An arginine stood in a loop of the target, adenosylcobinamide kinase from Eubacteriales, with glutamates on one side of it and hydrophobic residues on the other. The starting design, a 116-residue nanobody, covered this loop and the neighbouring helices. Every structure and binding effect described here was predicted by computation, not measured.

Target sequence: MILITGGSFQGKTEFAVMRFPERERIVHFEEQVRDWIREGLDPICQTERLVKEHPDSVVVIDEIGSGIVPMNQEERIWREAVGRAGCKIAESAVEVYRVMSGIGIRIK

Starting nanobody: QLQLVESGGGLVQAGGSMRLSCAASGSSSTDDAGWHRQAPGKQRELVAAIVEGRTIYDDSVKGRFTISRDNTKNTVYLQMNSLKVEDTAVYYCARYKDNIILKAYWGQGTQVTVSS

Modelled complex:
Amino acid sequence: MILITGGSFQGKTEFAVMRFPERERIVHFEEQVRDWIREGLDPICQTERLVKEHPDSVVVIDEIGSGIVPMNQEERIWREAVGRAGCKIAESAVEVYRVMSGIGIRIK
Amino acid sequence: QLQLVESGGGLVQAGGSMRLSCAASGSSSTDDAGWHRQAPGKQRELVAAIVEGRTIYDDSVKGRFTISRDNTKNTVYLQMNSLKVEDTAVYYCARYKDNIILKAYWGQGTQVTVSS
């Protein structure tokens, strides 16, 4: 599994396509986490299933949860879940990249 | 399943132009698409892609190739100008059916041969 992370609009998806063009990819994984929460599913359990079922995929995640925001409870739950799901993916990933301004830096 | 029909390949002289087409049947919920190529004895490589409404190109084809999409025909094109002998390859269209996992569906491949 490959993890690609970074801030919004940093070129993460383009990096994923250019570097790993033949791999299956999951883009906007933070939105998939949101959808699981809204469906009443446990996003960590779903993430573990994804890692097991698609071990060669590329996962693209926005770095979220670092802003100063007076948020409702749903957004706090979501930010925490994305952070925890991202850590779960990173544990299983053979490579981790952080993308900033279109430049990917391997950090694992 | 997506079914893909690639067309437009053939023999062309260096400096010439050619347009490849990739028509899809079946539903897709993403406009993402790509063209890849495989030269003899080499791995398949990305040539051009549409990714979330933006176009990206391999450096070797920038300024010469243009990827585009006609949604009314569910068809993706690769316009290839100023062709070089090193552009000789089998060209494959990649299309996607939107799920949690974006998995590529590939065409059969179309041969492009650039003669000097």

With each chain numbered sequentially, rather than by an antibody scheme, that arginine was Arg25, and the binder met it with Asp32, Tyr96 and Leu102. CDR2 lay against the target helix bearing Thr13, Glu14, Val17 and Met18, while framework residues reached the target's Pro21 and Glu22.

## Round 1: Four polar replacements

Changing isoleucine 56 to histidine, isoleucine 101 and leucine 102 to aspartate, and lysine 103 to asparagine made predicted binding far weaker. No reliable pose emerged. Three hydrophobic side chains that had rested on the target were gone, and new acids near its Glu24 may have added repulsion.

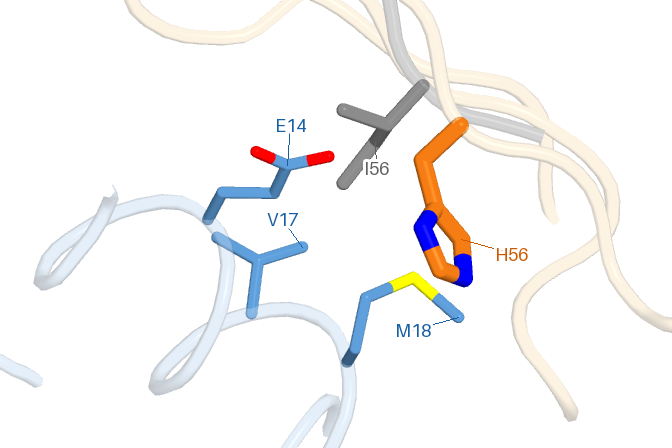
Isoleucine 56 to histidine, with the old side chain gray, the new one orange, and target Glu14, Val17 and Met18 blue. In every panel, a dashed line is a polar contact in that particular model; a bond that most other predictions lack is treated as absent in the text.

## Round 2: Position 32

Aspartate 32 to threonine was predicted to be very harmful. The aspartate had formed a salt bridge with target Arg25, which neutral threonine could not replace. The binder could no longer be placed confidently, suggesting that this charge pair anchored the starting design.

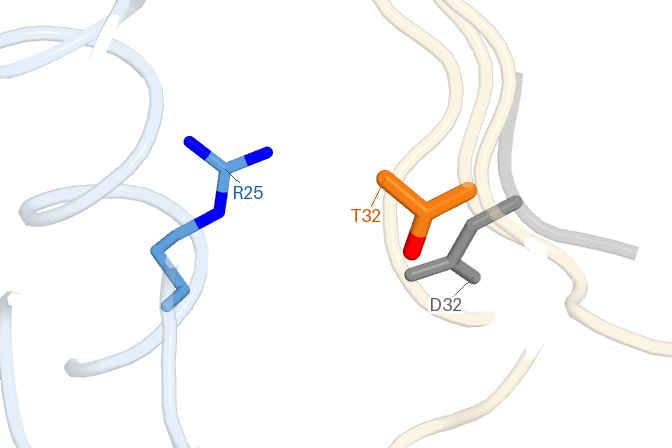
Aspartate 32 to threonine, beside target Arg25.

## Round 3: Two threonines and an asparagine

Isoleucine 56 and aspartate 58 to threonine, with lysine 103 to asparagine, were predicted to diminish binding greatly. The pose became uncertain. Binder Ile56 had covered target Glu14, Val17 and Met18, and threonine offered less hydrophobic surface, though any of the changes could have contributed.

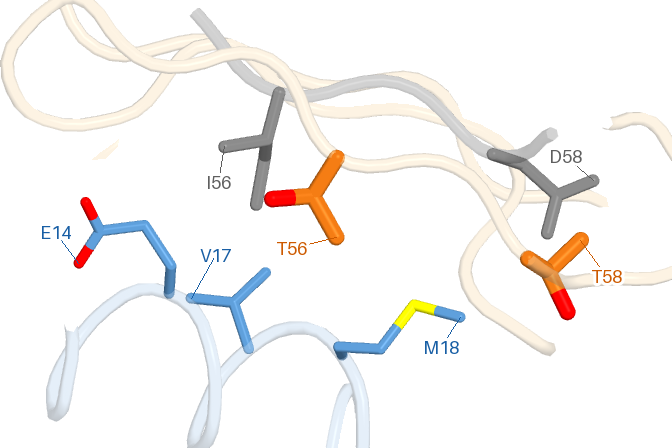
Isoleucine 56 and aspartate 58 to threonine, near target Glu14, Val17 and Met18.

## Round 4: Positions 52, 58 and 101

Predicted binding was much weaker with glutamate 52 to threonine, aspartate 58 to methionine and isoleucine 101 to threonine. The glutamate had hydrogen-bonded to target His28, and the isoleucine had lain against target Glu24, Ile26 and His54. Without a dependable pose, what replaced those contacts was unclear.

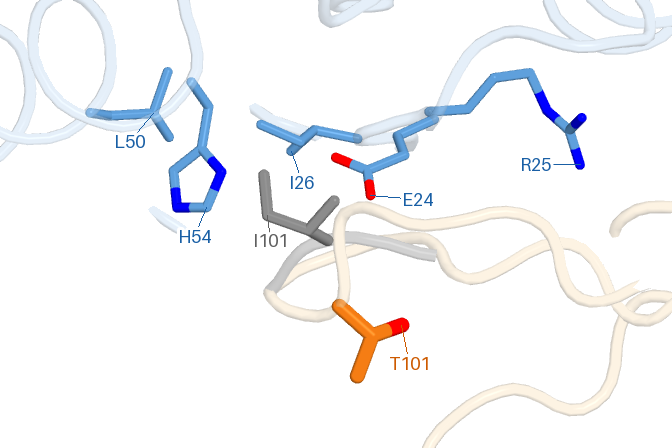
Isoleucine 101 to threonine, near target Glu24, Ile26 and His54.

## Round 5: Rearranged charges

Together, aspartate 32 to arginine, glutamate 52 to asparagine, arginine 54 to alanine and leucine 102 to glutamate were predicted to be very harmful. No convincing pose remained. Target Arg25 and Glu14 both lost their salt-bridge partners, and the new arginine may have repelled Arg25.

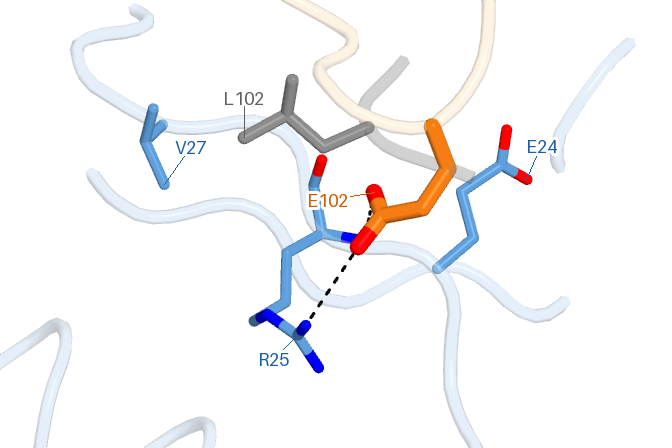
Leucine 102 to glutamate, beside target Glu24, Arg25 and Val27.

## Round 6: Position 101

Isoleucine 101 to valine was predicted to boost binding and entered the baseline. One carbon smaller but still hydrophobic, valine kept the contacts with target Glu24, Ile26 and His54. Binder Arg44 gained a salt bridge to target Glu22, perhaps through a small shift in seating.

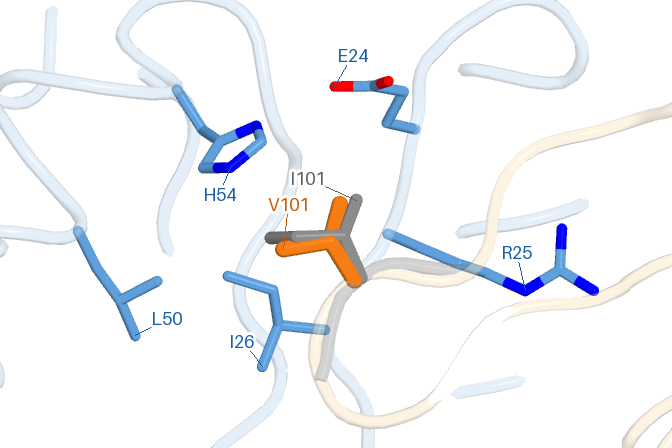
Isoleucine 101 to valine, near target Glu24, Ile26 and His54.

## Round 7: Position 96

Tyrosine 96 to aspartate left predicted binding weaker. The ring had lain against target Arg25, and the aspartate formed a salt bridge with it instead. In this background, the charge pair apparently did not repay the lost packing.

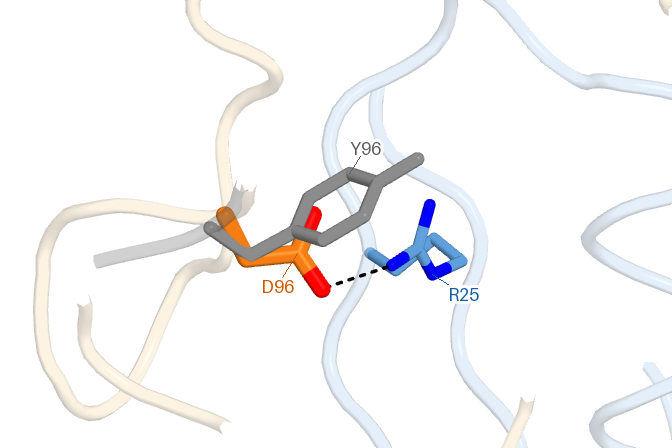
Tyrosine 96 to aspartate, beside target Arg25.

## Round 8: Along CDR3

Aspartate 98 to glycine, isoleucine 100 to phenylalanine, lysine 103 to arginine and alanine 104 to leucine were predicted to be helpful, and all four were carried forward.

The isoleucine had reached target Gln32 and Leu50. The larger ring also met target Ile26, Phe29 and Trp36, and its backbone hydrogen-bonded to that of Val27. Binder Arg103 and Leu104 settled against target Glu24 and Glu22, respectively, while Gly98 made no lasting contact. Filling the hydrophobic patch plausibly helped, but no change was tested alone.

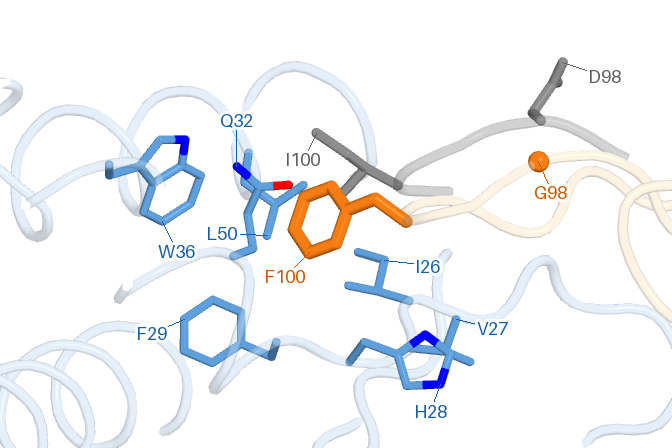
Isoleucine 100 to phenylalanine and aspartate 98 to glycine, with target Ile26, Phe29, Gln32, Trp36 and Leu50.

## Round 9: CDR2 and CDR3

Glutamate 52 to phenylalanine, arginine 54 to glutamate, leucine 102 to lysine and arginine 103 to asparagine made predicted binding far weaker. The charge reversal at 54 removed the salt bridge to target Glu14. Lys102 kept the backbone hydrogen bond to target Arg25 but lost leucine's packing there and on Val27. New contacts from binder Phe52 evidently did not compensate.

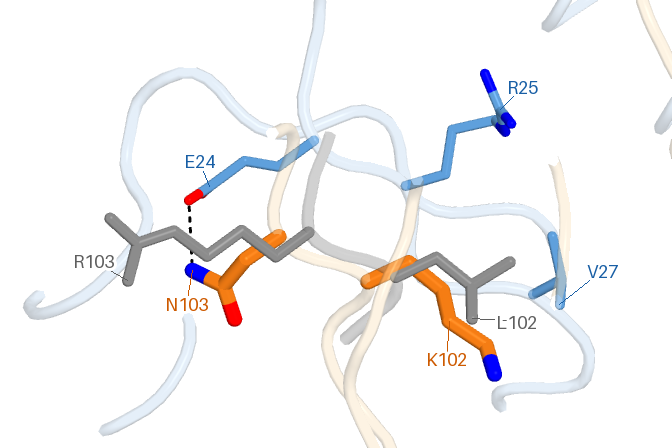
Leucine 102 to lysine and arginine 103 to asparagine, beside target Glu24, Arg25 and Val27.

## Round 10: Four CDR3 positions

Tyrosine 96 to isoleucine, phenylalanine 100 to asparagine, valine 101 to histidine and leucine 102 to aspartate were predicted to diminish binding sharply. The binder found no trustworthy pose, probably because three consecutive hydrophobic residues facing the target had become polar.

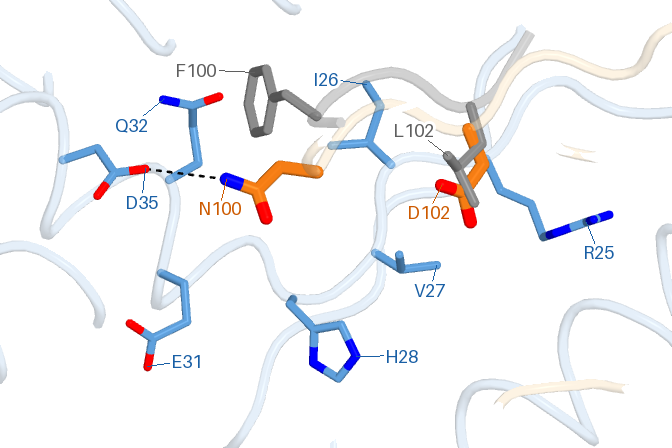
Phenylalanine 100 to asparagine and leucine 102 to aspartate, near target Arg25, Ile26, Val27 and Gln32.

## Round 11: Positions 51, 99, 102 and 104

Predicted binding was far weaker after valine 51 and leucine 102 to lysine, asparagine 99 to isoleucine and leucine 104 to tryptophan. The pose was unresolved. The lysines may have brought charge where hydrophobic side chains had covered target Val17 and Val27.

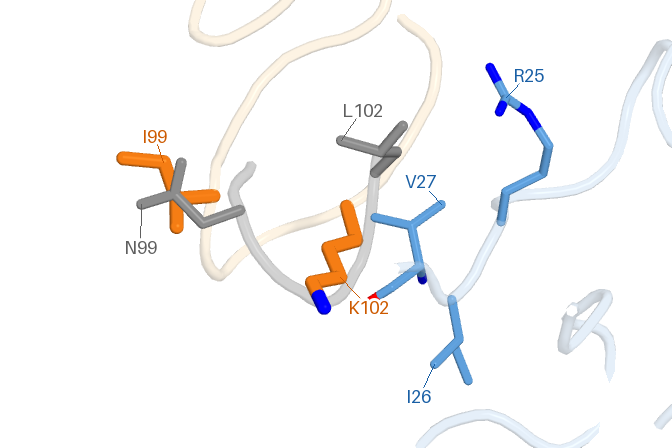
Leucine 102 to lysine and asparagine 99 to isoleucine, laid onto the earlier design's pose near target Arg25, Ile26 and Val27.

## Round 12: Positions 30, 31 and 96

Threonine 30 to serine, aspartate 31 to arginine and tyrosine 96 to aspartate were predicted to be very harmful. Asp96 again paired with target Arg25, while Arg31 only grazed target Val27 and His28. Val27 lost its backbone bond to binder Phe100 and its packing with binder Leu102, which may explain part of the decline.

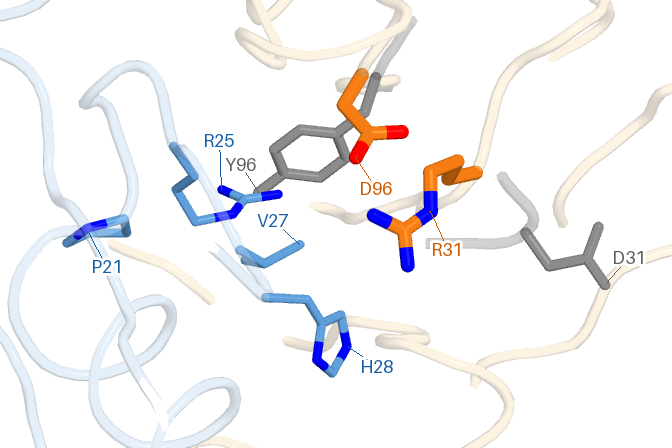
Tyrosine 96 to aspartate and aspartate 31 to arginine, with target Pro21, Arg25, Val27 and His28.

## Round 13: Positions 99, 101 and 104

With asparagine 99 to glutamine, valine 101 to serine and leucine 104 to histidine, predicted binding was much weaker. His104 gained hydrogen bonds to target Arg23 and Glu24, but Ser101 gave up the packing on target His54, and binder Asp32 lost its bridge to Arg25. Those losses seemingly outweighed the new bonds.

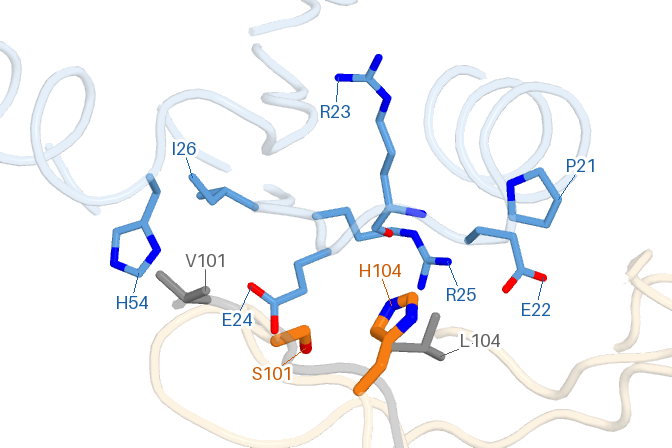
Leucine 104 to histidine and valine 101 to serine, near target Arg23, Glu24, Arg25 and His54.

## Round 14: Positions 29, 96 and 97

Serine 29 to proline, tyrosine 96 to aspartate and lysine 97 to valine made predicted binding stronger, giving a new baseline. Asp96 replaced the tyrosine's by now marginal contact with a salt bridge to target Arg25, and binder Val101 regained target Glu24 and Ile26.

Both gains had also appeared in round 12, so they did not explain the difference. Neither Pro29 nor Val97 contacted the target steadily; they may have shaped the binder's loops to suit the aspartate.

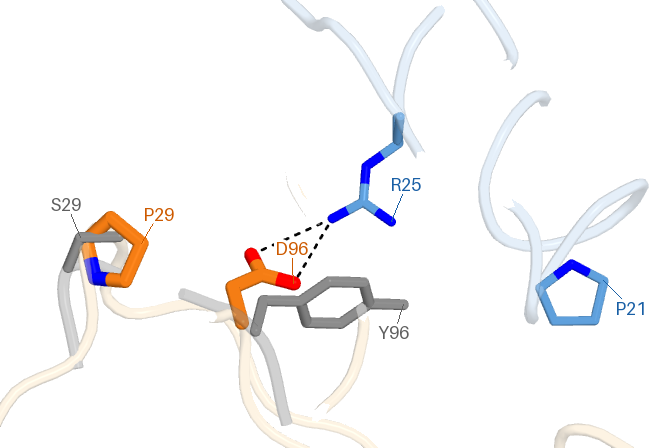
Tyrosine 96 to aspartate and serine 29 to proline, with target Pro21 and Arg25.

## Round 15: Position 104

Leucine 104 to methionine was predicted to diminish binding greatly. Leucine had only brushed target Pro21 and Glu22, whereas methionine packed against Glu22, and binder Phe100 recovered its backbone bond to target Val27. The contacts did not account for the outcome.

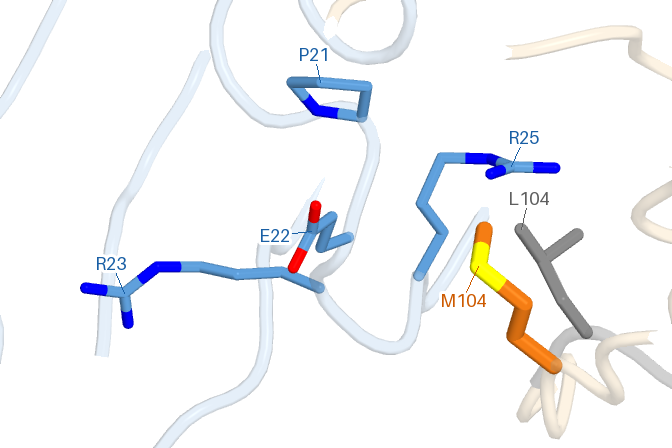
Leucine 104 to methionine, beside target Pro21 and Glu22.

## Round 16: Positions 52, 57, 96 and 100

Glutamate 52 to serine, tyrosine 57 to valine, aspartate 96 to glutamine and phenylalanine 100 to tyrosine were predicted to be harmful. Ser52 fell short of target Thr13 and His28, and Gln96 offered Arg25 a hydrogen bond in place of a salt bridge. Tyr100 left target Ile26, Trp36 and Leu50 and bonded to Asp35, perhaps because its hydroxyl preferred polar surroundings.

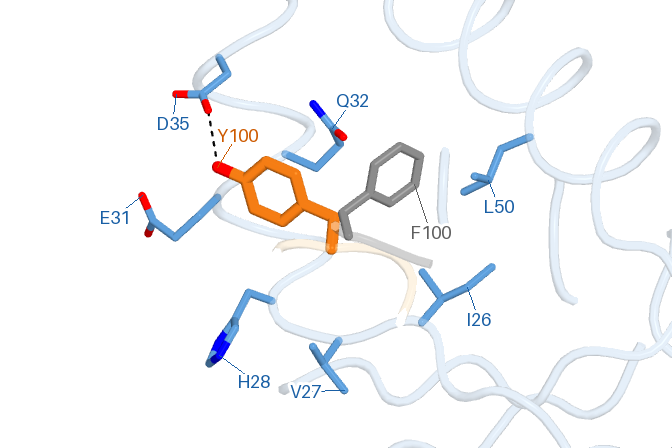
Phenylalanine 100 to tyrosine, near target His28, Glu31, Gln32 and Asp35.

## Round 17: Two glutamates and a ring

Aspartate 32 and leucine 102 to glutamate, with valine 51 to phenylalanine, left predicted binding far weaker. Glu32 bridged to target Arg25, Glu102 kept the backbone bond, and Phe51 met the same helix residues as valine had. The contacts showed no clear cause, though crowding or excess negative charge was possible.

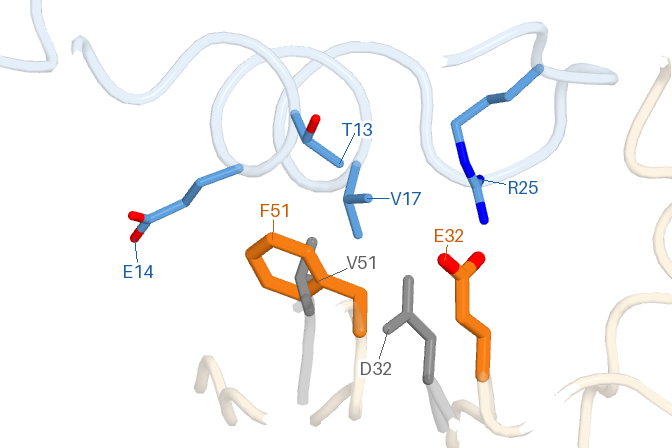
Valine 51 to phenylalanine and aspartate 32 to glutamate, with target Thr13, Glu14, Val17 and Arg25.

## Round 18: Positions 49, 56, 100 and 102

Alanine 49 to serine, isoleucine 56 to asparagine, phenylalanine 100 to leucine and leucine 102 to tryptophan were predicted to be very harmful. Asn56 lost most of its hold on the target helix, Leu100 missed target Trp36, and binder Arg44 lost its bridge to target Glu22. Packing Trp102 against target Val27 was apparently too little in return.

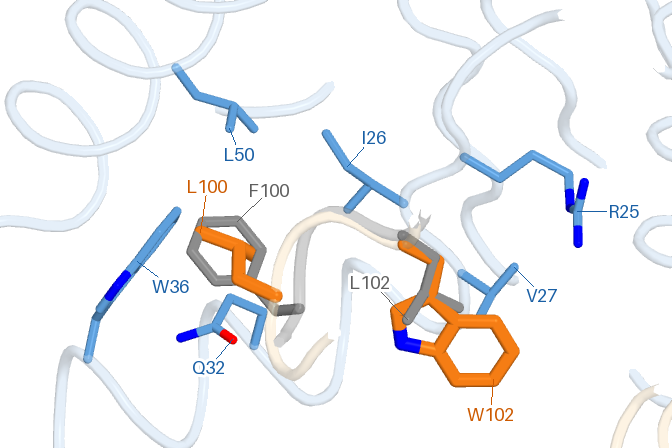
Phenylalanine 100 to leucine and leucine 102 to tryptophan, near target Ile26, Val27, Trp36 and Leu50.

## The resulting design

The best design came from round 14 and retained the changes of rounds 6 and 8. Its modelled interface was confident, and its predicted binding far stronger than at the start.

Final nanobody: QLQLVESGGGLVQAGGSMRLSCAASGSSPTDDAGWHRQAPGKQRELVAAIVEGRTIYDDSVKGRFTISRDNTKNTVYLQMNSLKVEDTAVYYCARDVGNFVLRLYWGQGTQVTVSS

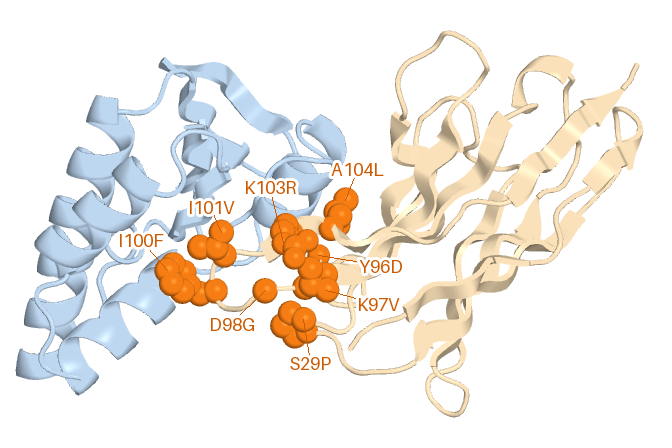
The final complex, with the target pale blue, the binder pale orange and the changed side chains as orange spheres.

The predictions favored a hydrophobic CDR3 stretch: Phe100 against target Ile26, Trp36 and Leu50, a compact Val101 by target His54, and Leu102 bonded through its backbone to target Arg25. They also favored an acid facing that arginine, initially Asp32 and later Asp96, which improved the design only alongside Pro29 and Val97. Against the target's Glu14, Val17 and Met18, they favored aliphatic Val51 and Ile56, with positive Arg54 pairing with the glutamate. Binder Glu52 bonded to target His28, while framework Arg44, Leu46 and Trp106 covered the region around target Pro21 and Glu22.

They disfavored designs with polar or charged replacements at binder positions 51, 56 and 100 to 102, or without Arg54, although that evidence came from combined changes. The clearest single changes to avoid, in the backgrounds tested, were threonine at 32 and methionine at 104.